Client: I'd like to understand a nanobody modelled on AmpD, the bacterial 1,6-anhydro-N-acetylmuramyl-L-alanine amidase. It covers a patch where a helix offers small greasy side chains, an acidic residue sits close by, and the surrounding loops carry several arginines. Here are the two chains, numbered sequentially from the first residue shown.

Target, AmpD: MTTPNINNGWLPQAQHRESPHADERPDANDISVLVVHGISLPAGEFGGPYIDDLFMGTLDTSAHPDFAVLEGLRVSAHCLIRRDGELIQYVPFHRRAWHAGRSHYCGRRRCNDFTIGIELEGTDHQPYTNEQYQRLAEVARQLIEYYPGLTRRRIVGHEHIAPVRKTDPGPAFDWQRFHQLLSKKV

Starting nanobody: EVQLVESGGGVVQPGGSLRLSCAASGSIIGVNLIAWYRQAPGKQRELVALISSSGKIYSADSVKGRFTISRVNAKDTVYLQMNSLRPEDTALYYCYMSTQDGGYYDEYWGQGTLVTVSS

Here is the predicted structure of the unmutated complex.
């Protein structure tokens, strides 16, 4: 088994764009859950610059009518996987990204503190792409190999840690397909 | 934990005015975003107007020039002044506030106040 080289919390295969929307984890040794998200910005639109702008803190909220509600919002994920499988990393995994909001997992609150957040460009009702499933499985395997607290059973959706409040990645995300890919040998 | 209670809804003729109020159970100083949303029967909830922590104001095109959002921090209260009301303004109006403490944000919704504009 070959463990991928995560370098100071960064994936070597990712494009790196370090976000200011991050801080220190309360316990950097407690990285134990992967949270899968879905995002499109504007809603239902793919390929534009606005997700990157949001996570980098440079979003022009006047650029689209839908962005008014994002004024002053400071959020980030560790990684974004675009529709074609492009992988961007904004936060090194030992640092806290700001992705979960008010959340609970197995009796624990404040899920940003101990989770990794990966955003998939998509919606609740359009199928995610083959490239996205392959990339997510690749990254998840690297994380499970590197972080001993993270296991295949500790991978959930944003909707699962913030039910009612969040719906992503939604019914369009095929969890069975993802887990089948995850269980294959690399 | 912030609770939001709307009031001021009612029945009004077209061209009339109403002022909606949203009372917060705690201080609204330092909230990230304050907004009014509305939901007409059979439609999705839509943003009507907002005011940011920096004081930036947005109004939806459908209400621009007719509705004005404001806040009175000393009263922990947010207002929506609604003028030149039209039948299409009939909806349940919700107060919304968000807060953000570092990496954690919260959203608070009122229960809504009904506005009916009858011809």
């Amino acid at each position: 088994m070959t463990t991928p080289n995560i370098n100071n919390g960064w994936l070597p295969q990712a494009q790196h764009r370090e976000s200011p929307h991050a801080d220190e984890r309360p316990d950097a040794n407690d990285i134990s859950v992967l949270v899968v998200h879905g995002i499109s910005l504007p809603a239902g639109e793919f390929g534009g610059p606005y997700i990157d702008d949001l996570f980098m803190g440079t979003l022009d909220t006047s650029a689209h009518p839908d962005f008014a509600v994002l004024e002053g919002l400071r959020v980030s994920a560790h990684c974004l996987i675009r529709r074609d499988g492009e992988l961007i990393q904004y936060v090194p995994f030992h640092r806290r990204a700001w992705h979960a909001g008010r959340s609970h997992y197995c009796g624990r609150r404040r899920c940003n503190d101990f989770t990794i957040g990966i955003e998939l460009e998509g919606t609740d009702h359009q199928p995610y792409t083959n490239e996205q499933y392959q990339r997510l499985a690749e990254v998840a395997r690297q994380l499970i190999e590197y972080y001993p607290g993270l296991t295949r059973r500790r991978i959930v959706g944003h909707e699962h840690i913030a039910p009612v409040r969040k719906t992503d990645p939604g019914p369009a995300f095929d969890w069975q397909r993802f887990h089948q890919l995850l269980s294959k040998k690399v | 934990e912030v609770q939001l209670v709307e009031s001021g809804g009612g029945v009004v003729q077209p061209g009339g005015s109403l002022r909606l109020s949203c009372a917060a159970s705690g201080s609204i100083i330092g909230v990230n975003l304050i907004a009014w949303y509305r939901q007409a029967p059979g439609k999705q909830r839509e943003l009507v107007a907002l005011i940011s922590s920096s004081g930036k104001i947005y109004s939806a095109d459908s209400v621009k020039g007719r509705f004005t959002i404001s806040r009175v921090n000393a009263k922990d209260t947010v207002y929506l002044q609604m003028n030149s009301l039209r039948p299409e303004d009939t909806a349940l109006y919700y107060c919304y506030m968000s807060t953000q403490d570092g990496g954690y944000y919260d959203e608070y919704w009122g229960q809504g106040t009904l506005v009916t504009v009858s011809s």

Consultant: Everything we discuss, structures and binding effects alike, is computed, and none of it has been measured. In the starting model, the binder's L33, L47 and L50 rest on the target's V69, and L50 and Y58 touch A68. The binder's S52 and K56 meet target E71, with K56 forming a salt bridge. From CDR3, Q100 reaches R74, Y104 lies against R110 and N112, Y105 touches L73, and D106 pairs with R102.

Client: Take CDR1 and CDR2 together first: L33R, which swaps a greasy residue above V69 for a charged one, and S52T beside E71. What does the pair do?

Consultant: The pair is inferior by the score, so the starting design remains the running best. R33 does gain hydrogen bonds from its side chain to the backbone of target V69 and E71, but L33's contact with V69 goes, and L50 loses both A68 and V69. T52 still touches E71. A likely reason is that a charged side chain suits this greasy spot poorly, though the two mutations aren't separated.

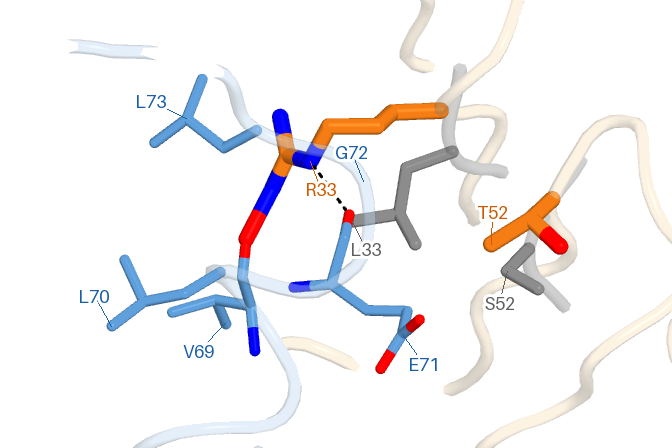
L33R and S52T near target residues V69, E71, G72 and L73, with the old side chains in gray, the new ones in orange and the target's residues in blue. In every panel, a dashed line is a polar contact in that particular model; the text follows the consensus of the predictions, so the two can differ.

Client: Y58 in CDR2 lies over target A68. What about Y58R, with a longer, charged side chain?

Consultant: Y58R is predicted to weaken binding, and the running best doesn't change. R58 keeps its contact with A68 and adds hydrogen bonds to T61, including one to its backbone. Meanwhile L47 lets go of V69 and K56 loses its hydrogen bond to T61. Perhaps the new polar contacts don't repay what the neighbours lose.

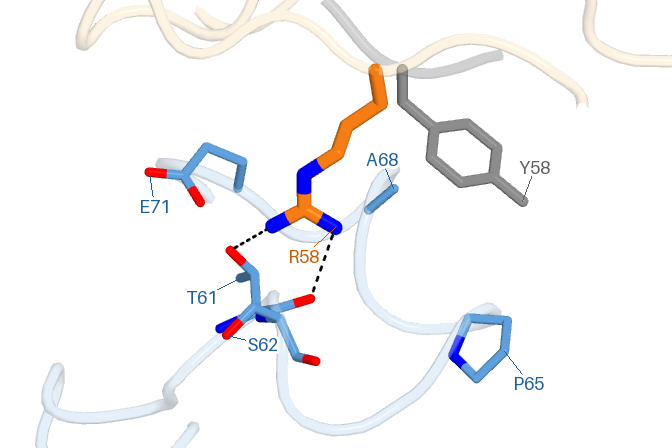
Y58R beside target residues T61, A68 and E71.

Client: The next step joins two distant sites: N32P in CDR1, near E71, G72 and L73, and E107Q in CDR3, near R165. How does it fare?

Consultant: This step is predicted to destabilize the complex, and it isn't carried forward. N32 had only light contact with its three neighbours, while P32 rests on G72. Q107 has no lasting contact with the target, where E107 had a slight one with R165. Contacts also vanish between L47 and V69, Y105 and L73, and D106 and R102. Removing the negative charge near R165 may contribute, but the model can't say which mutation does the harm.

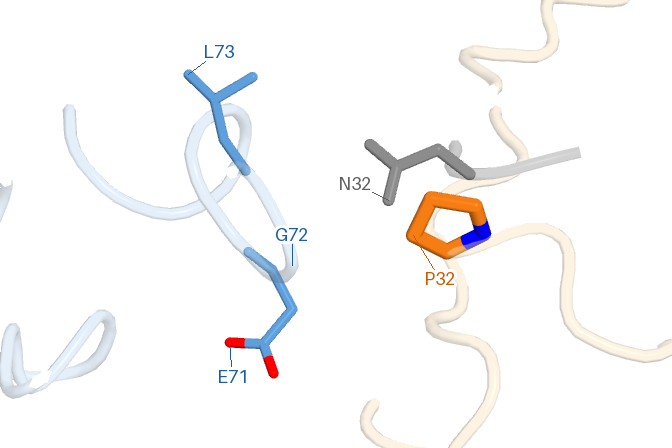
N32P next to target residues E71, G72 and L73.

Client: S52 touches the acidic E71. Does S52K, which brings a positive charge, exploit that?

Consultant: By the score S52K is inferior, so S52 stays in the running best. K52 does form the salt bridge one would hope for with E71, and the only listed loss is K56's hydrogen bond to T61. These contacts don't really explain the result. The lesson is that a new salt bridge doesn't guarantee a better prediction.

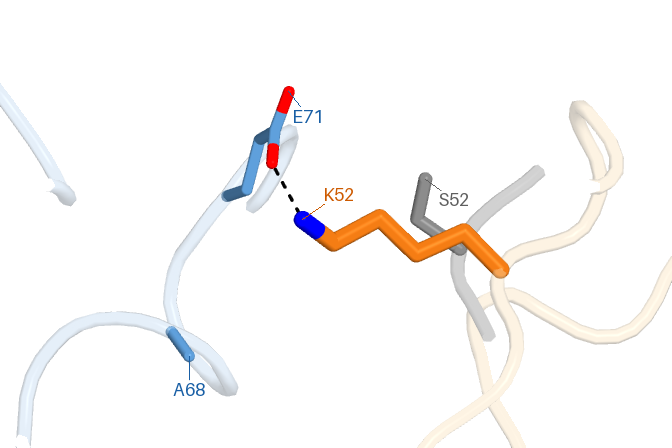
S52K facing target residues A68 and E71.

Client: Back to L33 above V69: L33D puts an acid there, and G102P stiffens CDR3 near R74 and W98. What happens?

Consultant: Together they are predicted to weaken binding greatly, and the running best is kept. The model no longer places the binder reliably, so there are no new contacts to interpret. An acid in place of leucine loses greasy contact with V69 and brings negative charge towards E71, which may be part of the trouble. G102P could matter just as much.

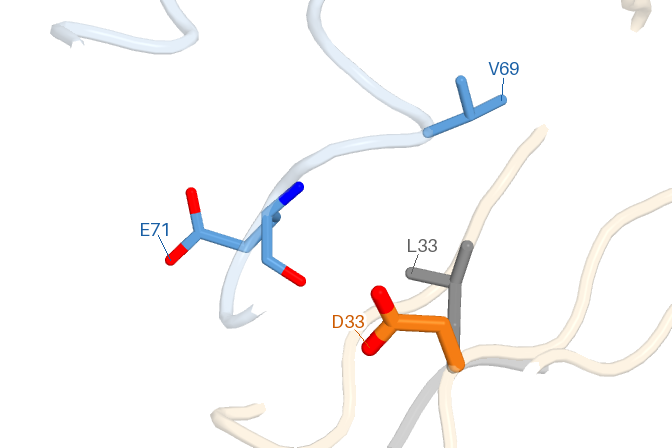
L33D near target residues V69 and E71.

Client: And the opposite charge at position 52, S52E?

Consultant: S52E is far inferior by the score, and the running best stands. Again the predicted placement of the binder is unreliable. Here a single mutation is responsible, and the plain inference is repulsion: E52 would bring a second negative charge up to target E71.

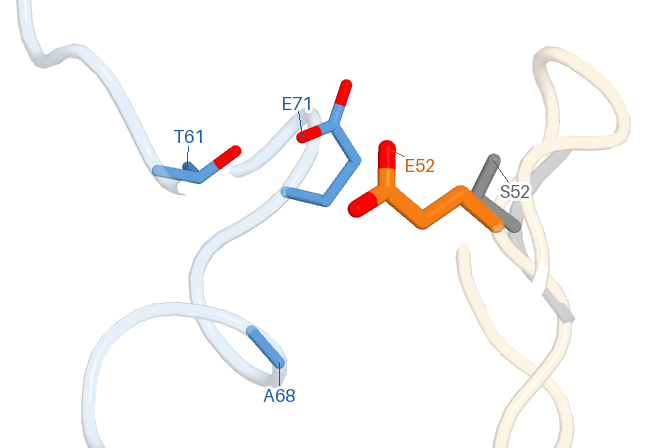
S52E, laid onto the earlier design's pose, near target residues T61, A68 and E71.

Client: Now S52N, a neutral change beside E71, along with Y104W in CDR3, where Y104 meets R110, N112 and D113. Better or worse?

Consultant: Worse: the combination is predicted to destabilize the complex, and neither mutation is kept. N52 still touches E71. W104 stays against R110 but loses the contact with N112 and the tyrosine's hydrogen bonds to D113 and to the backbone of R110 and D113. Tryptophan can't replace that tyrosine hydroxyl, which may count here, but the score belongs to the pair.

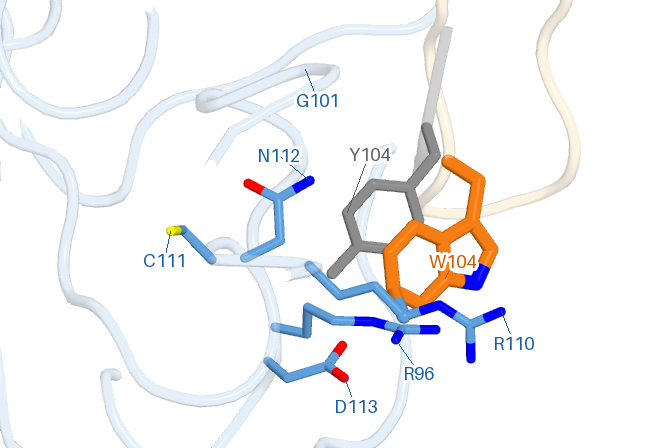
Y104W near target residues R110, N112 and D113.

Client: What if position 104 becomes a proline, Y104P?

Consultant: Y104P is predicted to weaken binding by a large margin, so Y104 is retained. The binder's position on the target becomes uncertain, leaving no contacts to compare. Proline is small and rigid, so it offers far less side chain to lay against R110 and may disturb the loop.

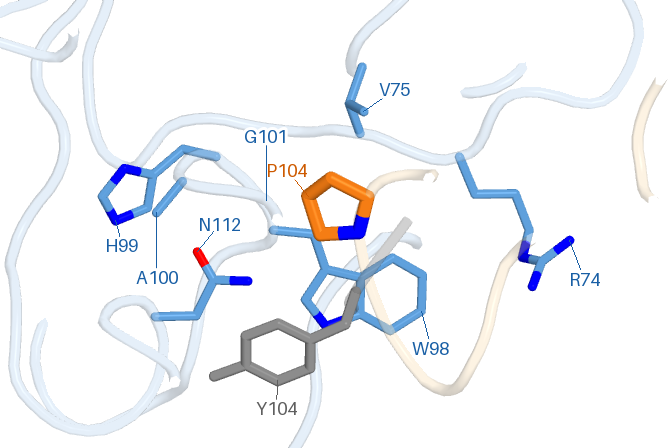
Y104P, laid onto the earlier design's pose, near target residues R74, W98 and N112.

Client: Y104H keeps a ring that is polar but smaller. Does that hold up?

Consultant: It makes essentially no difference by the score, and the running best keeps its tyrosine. H104 still lies against R110, though it drops the contact with N112 and all the tyrosine's hydrogen bonds, and D106 no longer touches R102. The contact with R110 may be enough to preserve the prediction.

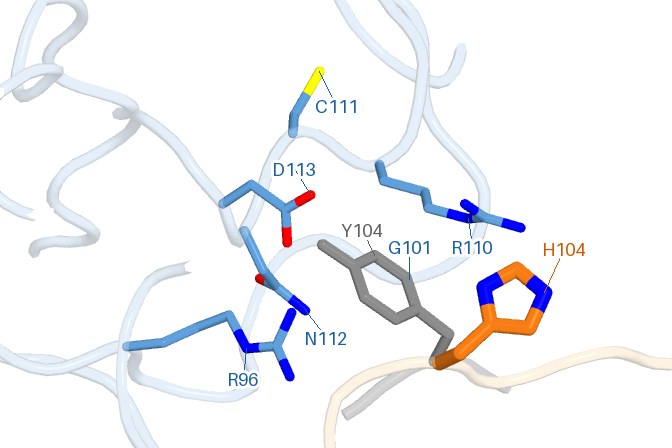
Y104H near target residues R110, N112 and D113.

Client: Then Y104M, with no ring and no hydroxyl?

Consultant: Y104M is predicted neither to strengthen nor to weaken binding noticeably, and it isn't adopted. M104 touches R102 and R110, again without the tyrosine's hydrogen bonds. Its long side chain can probably still cover R110, so those bonds look less essential than they first appear.

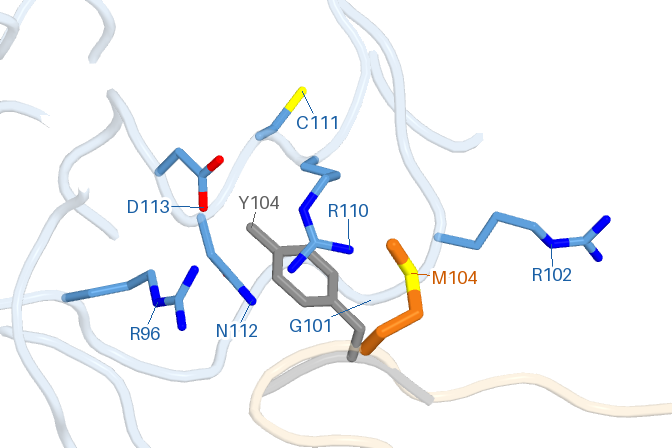
Y104M near target residues R102, R110 and N112.

Client: Q100 in CDR3 uses its side chain to hydrogen-bond the backbone of R74. What does Q100K do?

Consultant: The predicted stability of the complex is about unchanged, so Q100 stays. K100 switches its hydrogen bond to the backbone of G72 and gives up R74. Around it, N32 gains contacts with E71 and G72 and Y96 touches V69, while L47 loses V69 and Y104 loses one hydrogen bond. Gains and losses may roughly cancel.

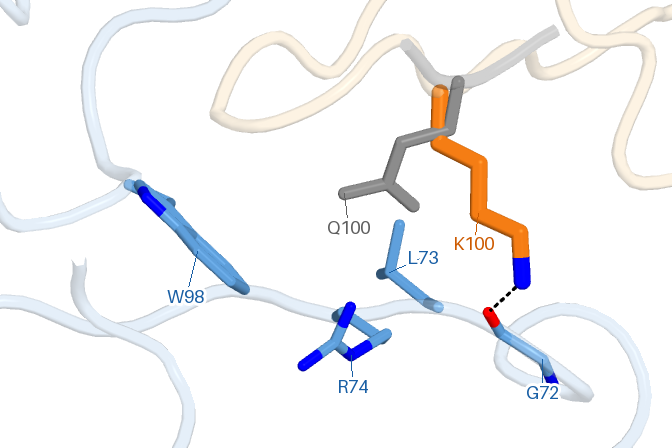
Q100K near target residues G72, L73 and R74.

Client: L50 rests on A68 and V69. Does the polar L50Q fit there?

Consultant: L50Q is inferior by the score, and the leucine remains in the running best. Q50 has only faint contact with A68 and E71, and L47 also loses V69. The likely reason is simple: a polar side chain gives this greasy patch less to hold than leucine does.

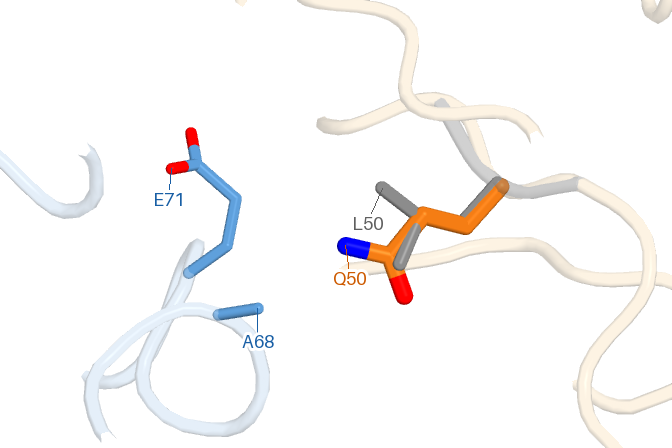
L50Q near target residues A68 and E71, with the old binder laid onto the new pose.

Client: N32 sits at the edge of E71, G72 and L73 with little contact. What does N32R bring?

Consultant: N32R is predicted to strengthen binding by a large margin, and it becomes the running best. R32's side chain hydrogen-bonds the backbone of V69 and E71 and lies against G72 and L73, at the cost of L47's contact with V69. R33 made the same hydrogen bonds in the first step, but there the leucine was lost. At position 32 the arginine probably adds reach while L33 stays on V69.

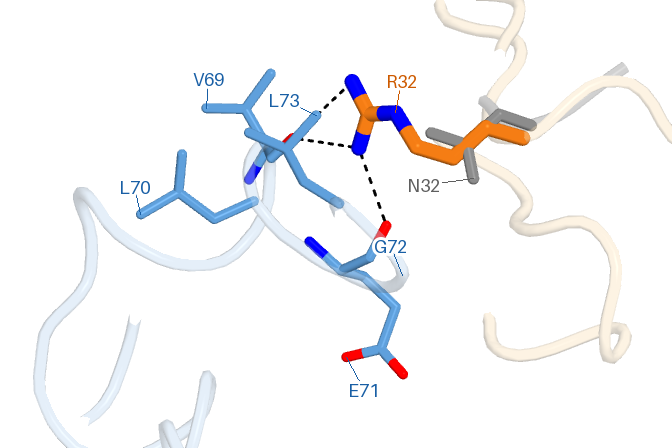
N32R near target residues V69, E71, G72 and L73.

Client: With R32 in place, consider two CDR3 mutations: G103P, where the backbone hydrogen-bonds N112, and E107D, a shorter acid near R165. What is the verdict?

Consultant: The pair is superior by the score, and both mutations join R32 in the running best. P103 keeps the backbone hydrogen bond to N112 and adds contact with R96 and W98. D107 forms a salt bridge with R165 and a backbone hydrogen bond to R102, and Y105 gains A100. Added contact with W98 and better charge pairing both seem plausible causes, but their shares are unknown.

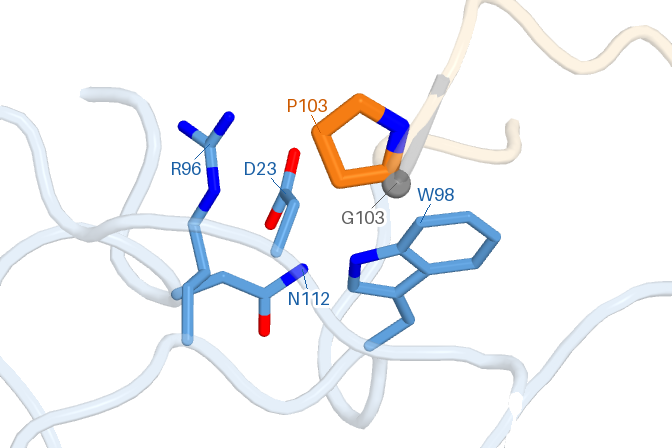
G103P near target residues R96, W98 and N112.

Client: K56 holds a salt bridge with E71. What if K56Y removes it?

Consultant: K56Y leaves predicted binding about where it was, and K56 is kept. Y56 still lies against E71, without the salt bridge. The tyrosine's broad contact may make up for the lost charge pairing, so this site appears tolerant.

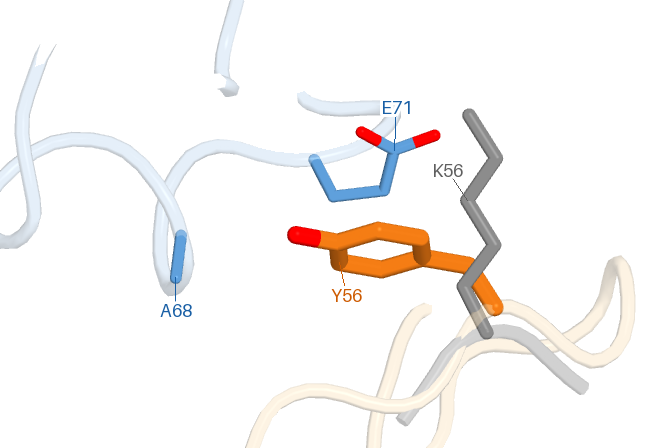
K56Y near target residues A68 and E71.

Client: Y105 now touches L73, V75, A100 and G101, and its backbone bonds to that of R102. Does the larger Y105W gain anything?

Consultant: Nothing clear: the score is about level, and Y105 stays. W105 gives up L73 but reaches W98 and H99, keeping V75, A100, G101 and the backbone bond. D107 loses its backbone hydrogen bond to R102. The extra aromatic contact may be offset by that loss.

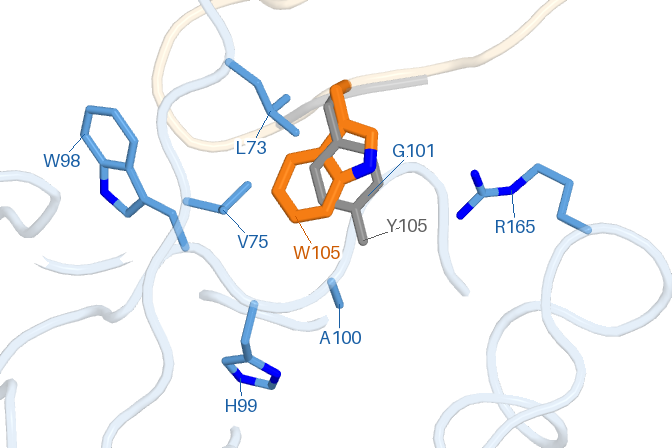
Y105W near target residues V75, W98, H99 and A100.

Client: Try Y105F, which drops only the hydroxyl, with D106N, which removes a charge paired with R102 and R165.

Consultant: That step is predicted to weaken binding, and the running best is unchanged. F105 finds the same neighbours as W105 did. N106, however, has only slight contact with R102 and neither salt bridge. Y104 also loses N112 and some hydrogen bonds, although it gains one to R96, and E1 pairs with R102. The lost charge at 106 is a reasonable suspect, but the mutations weren't tested apart.

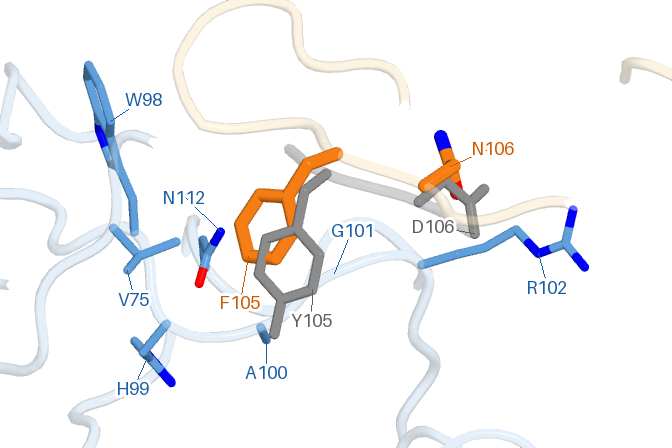
Y105F and D106N near target residues W98, H99, A100 and R102.

Client: And two charges side by side, Y104D facing R110 and Y105K near L73 and R165?

Consultant: They are predicted to destabilize the complex, and neither is carried forward. D104 does form a salt bridge with R110, but its contact with N112 and the tyrosine's hydrogen bonds are gone. K105 keeps only L73 and sits near R165, a like charge. L47 regains V69, while D106 loses its contact with R102 and D107 its backbone bond there. Repulsion at R165 may play a part; the pair can't be divided.

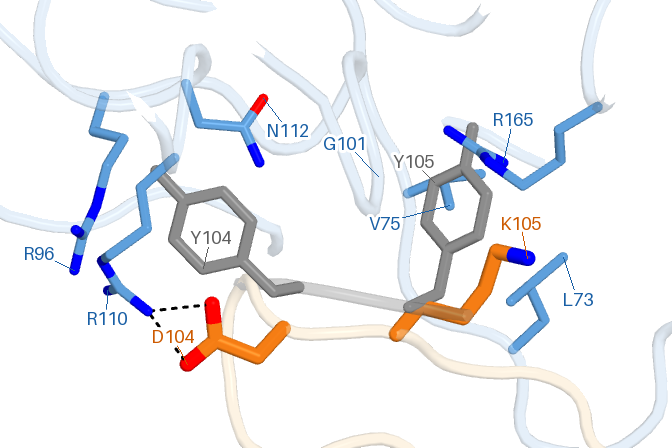
Y104D and Y105K near target residues L73, R110, N112 and R165.

Client: So which design stands as the overall best?

Consultant: The one carrying N32R, G103P and E107D. It is predicted to bind far more strongly than the starting nanobody, and its modelled interface is confident.

Final nanobody: EVQLVESGGGVVQPGGSLRLSCAASGSIIGVRLIAWYRQAPGKQRELVALISSSGKIYSADSVKGRFTISRVNAKDTVYLQMNSLRPEDTALYYCYMSTQDGPYYDDYWGQGTLVTVSS

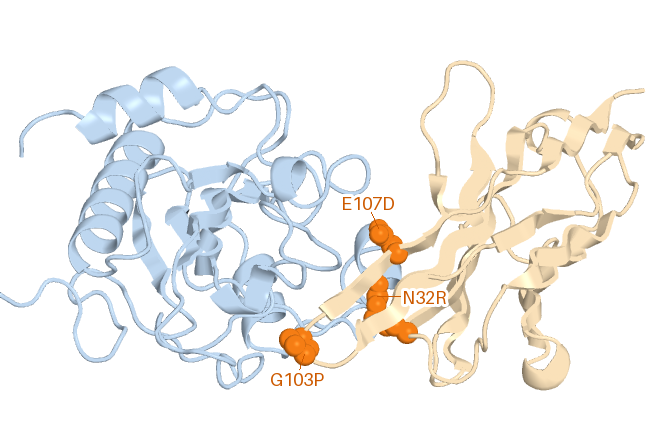
The whole final complex, with the target in pale blue, the binder in pale orange and the side chains that differ from the start as orange spheres.

Client: What, then, does this target want from a binder?

Consultant: The predictions favor a greasy centre with charges placed around it. Keep leucine at 50, and probably at 33, to cover A68 and V69; both substitutions tried at 33 came with other mutations. Tyrosine at 58 is preferred over arginine. At 32, a long arginine that reaches the backbone of V69 and E71 is the clearest single gain.

Near E71, keep the small, neutral serine at 52: lysine scores worse despite its salt bridge, and glutamate much worse. Position 56 accepts lysine or tyrosine, and 100 accepts glutamine or lysine.

Towards the arginines, the predictions favor acids at 106 and 107, facing R102 and R165, though the evidence comes from paired mutations. Proline at 103 is favored together with aspartate at 107. Position 104 needs a side chain that can cover R110; tyrosine, histidine and methionine score alike, while proline is strongly disfavored. At 105, tyrosine and tryptophan do equally well, and lysine is best avoided near R165, with the caution that it was tried only alongside Y104D.

Above all, judge a mutation by what its neighbours keep as well as by the bonds it adds. The same arginine hydrogen bonds accompany a worse score at 33 and a far better one at 32.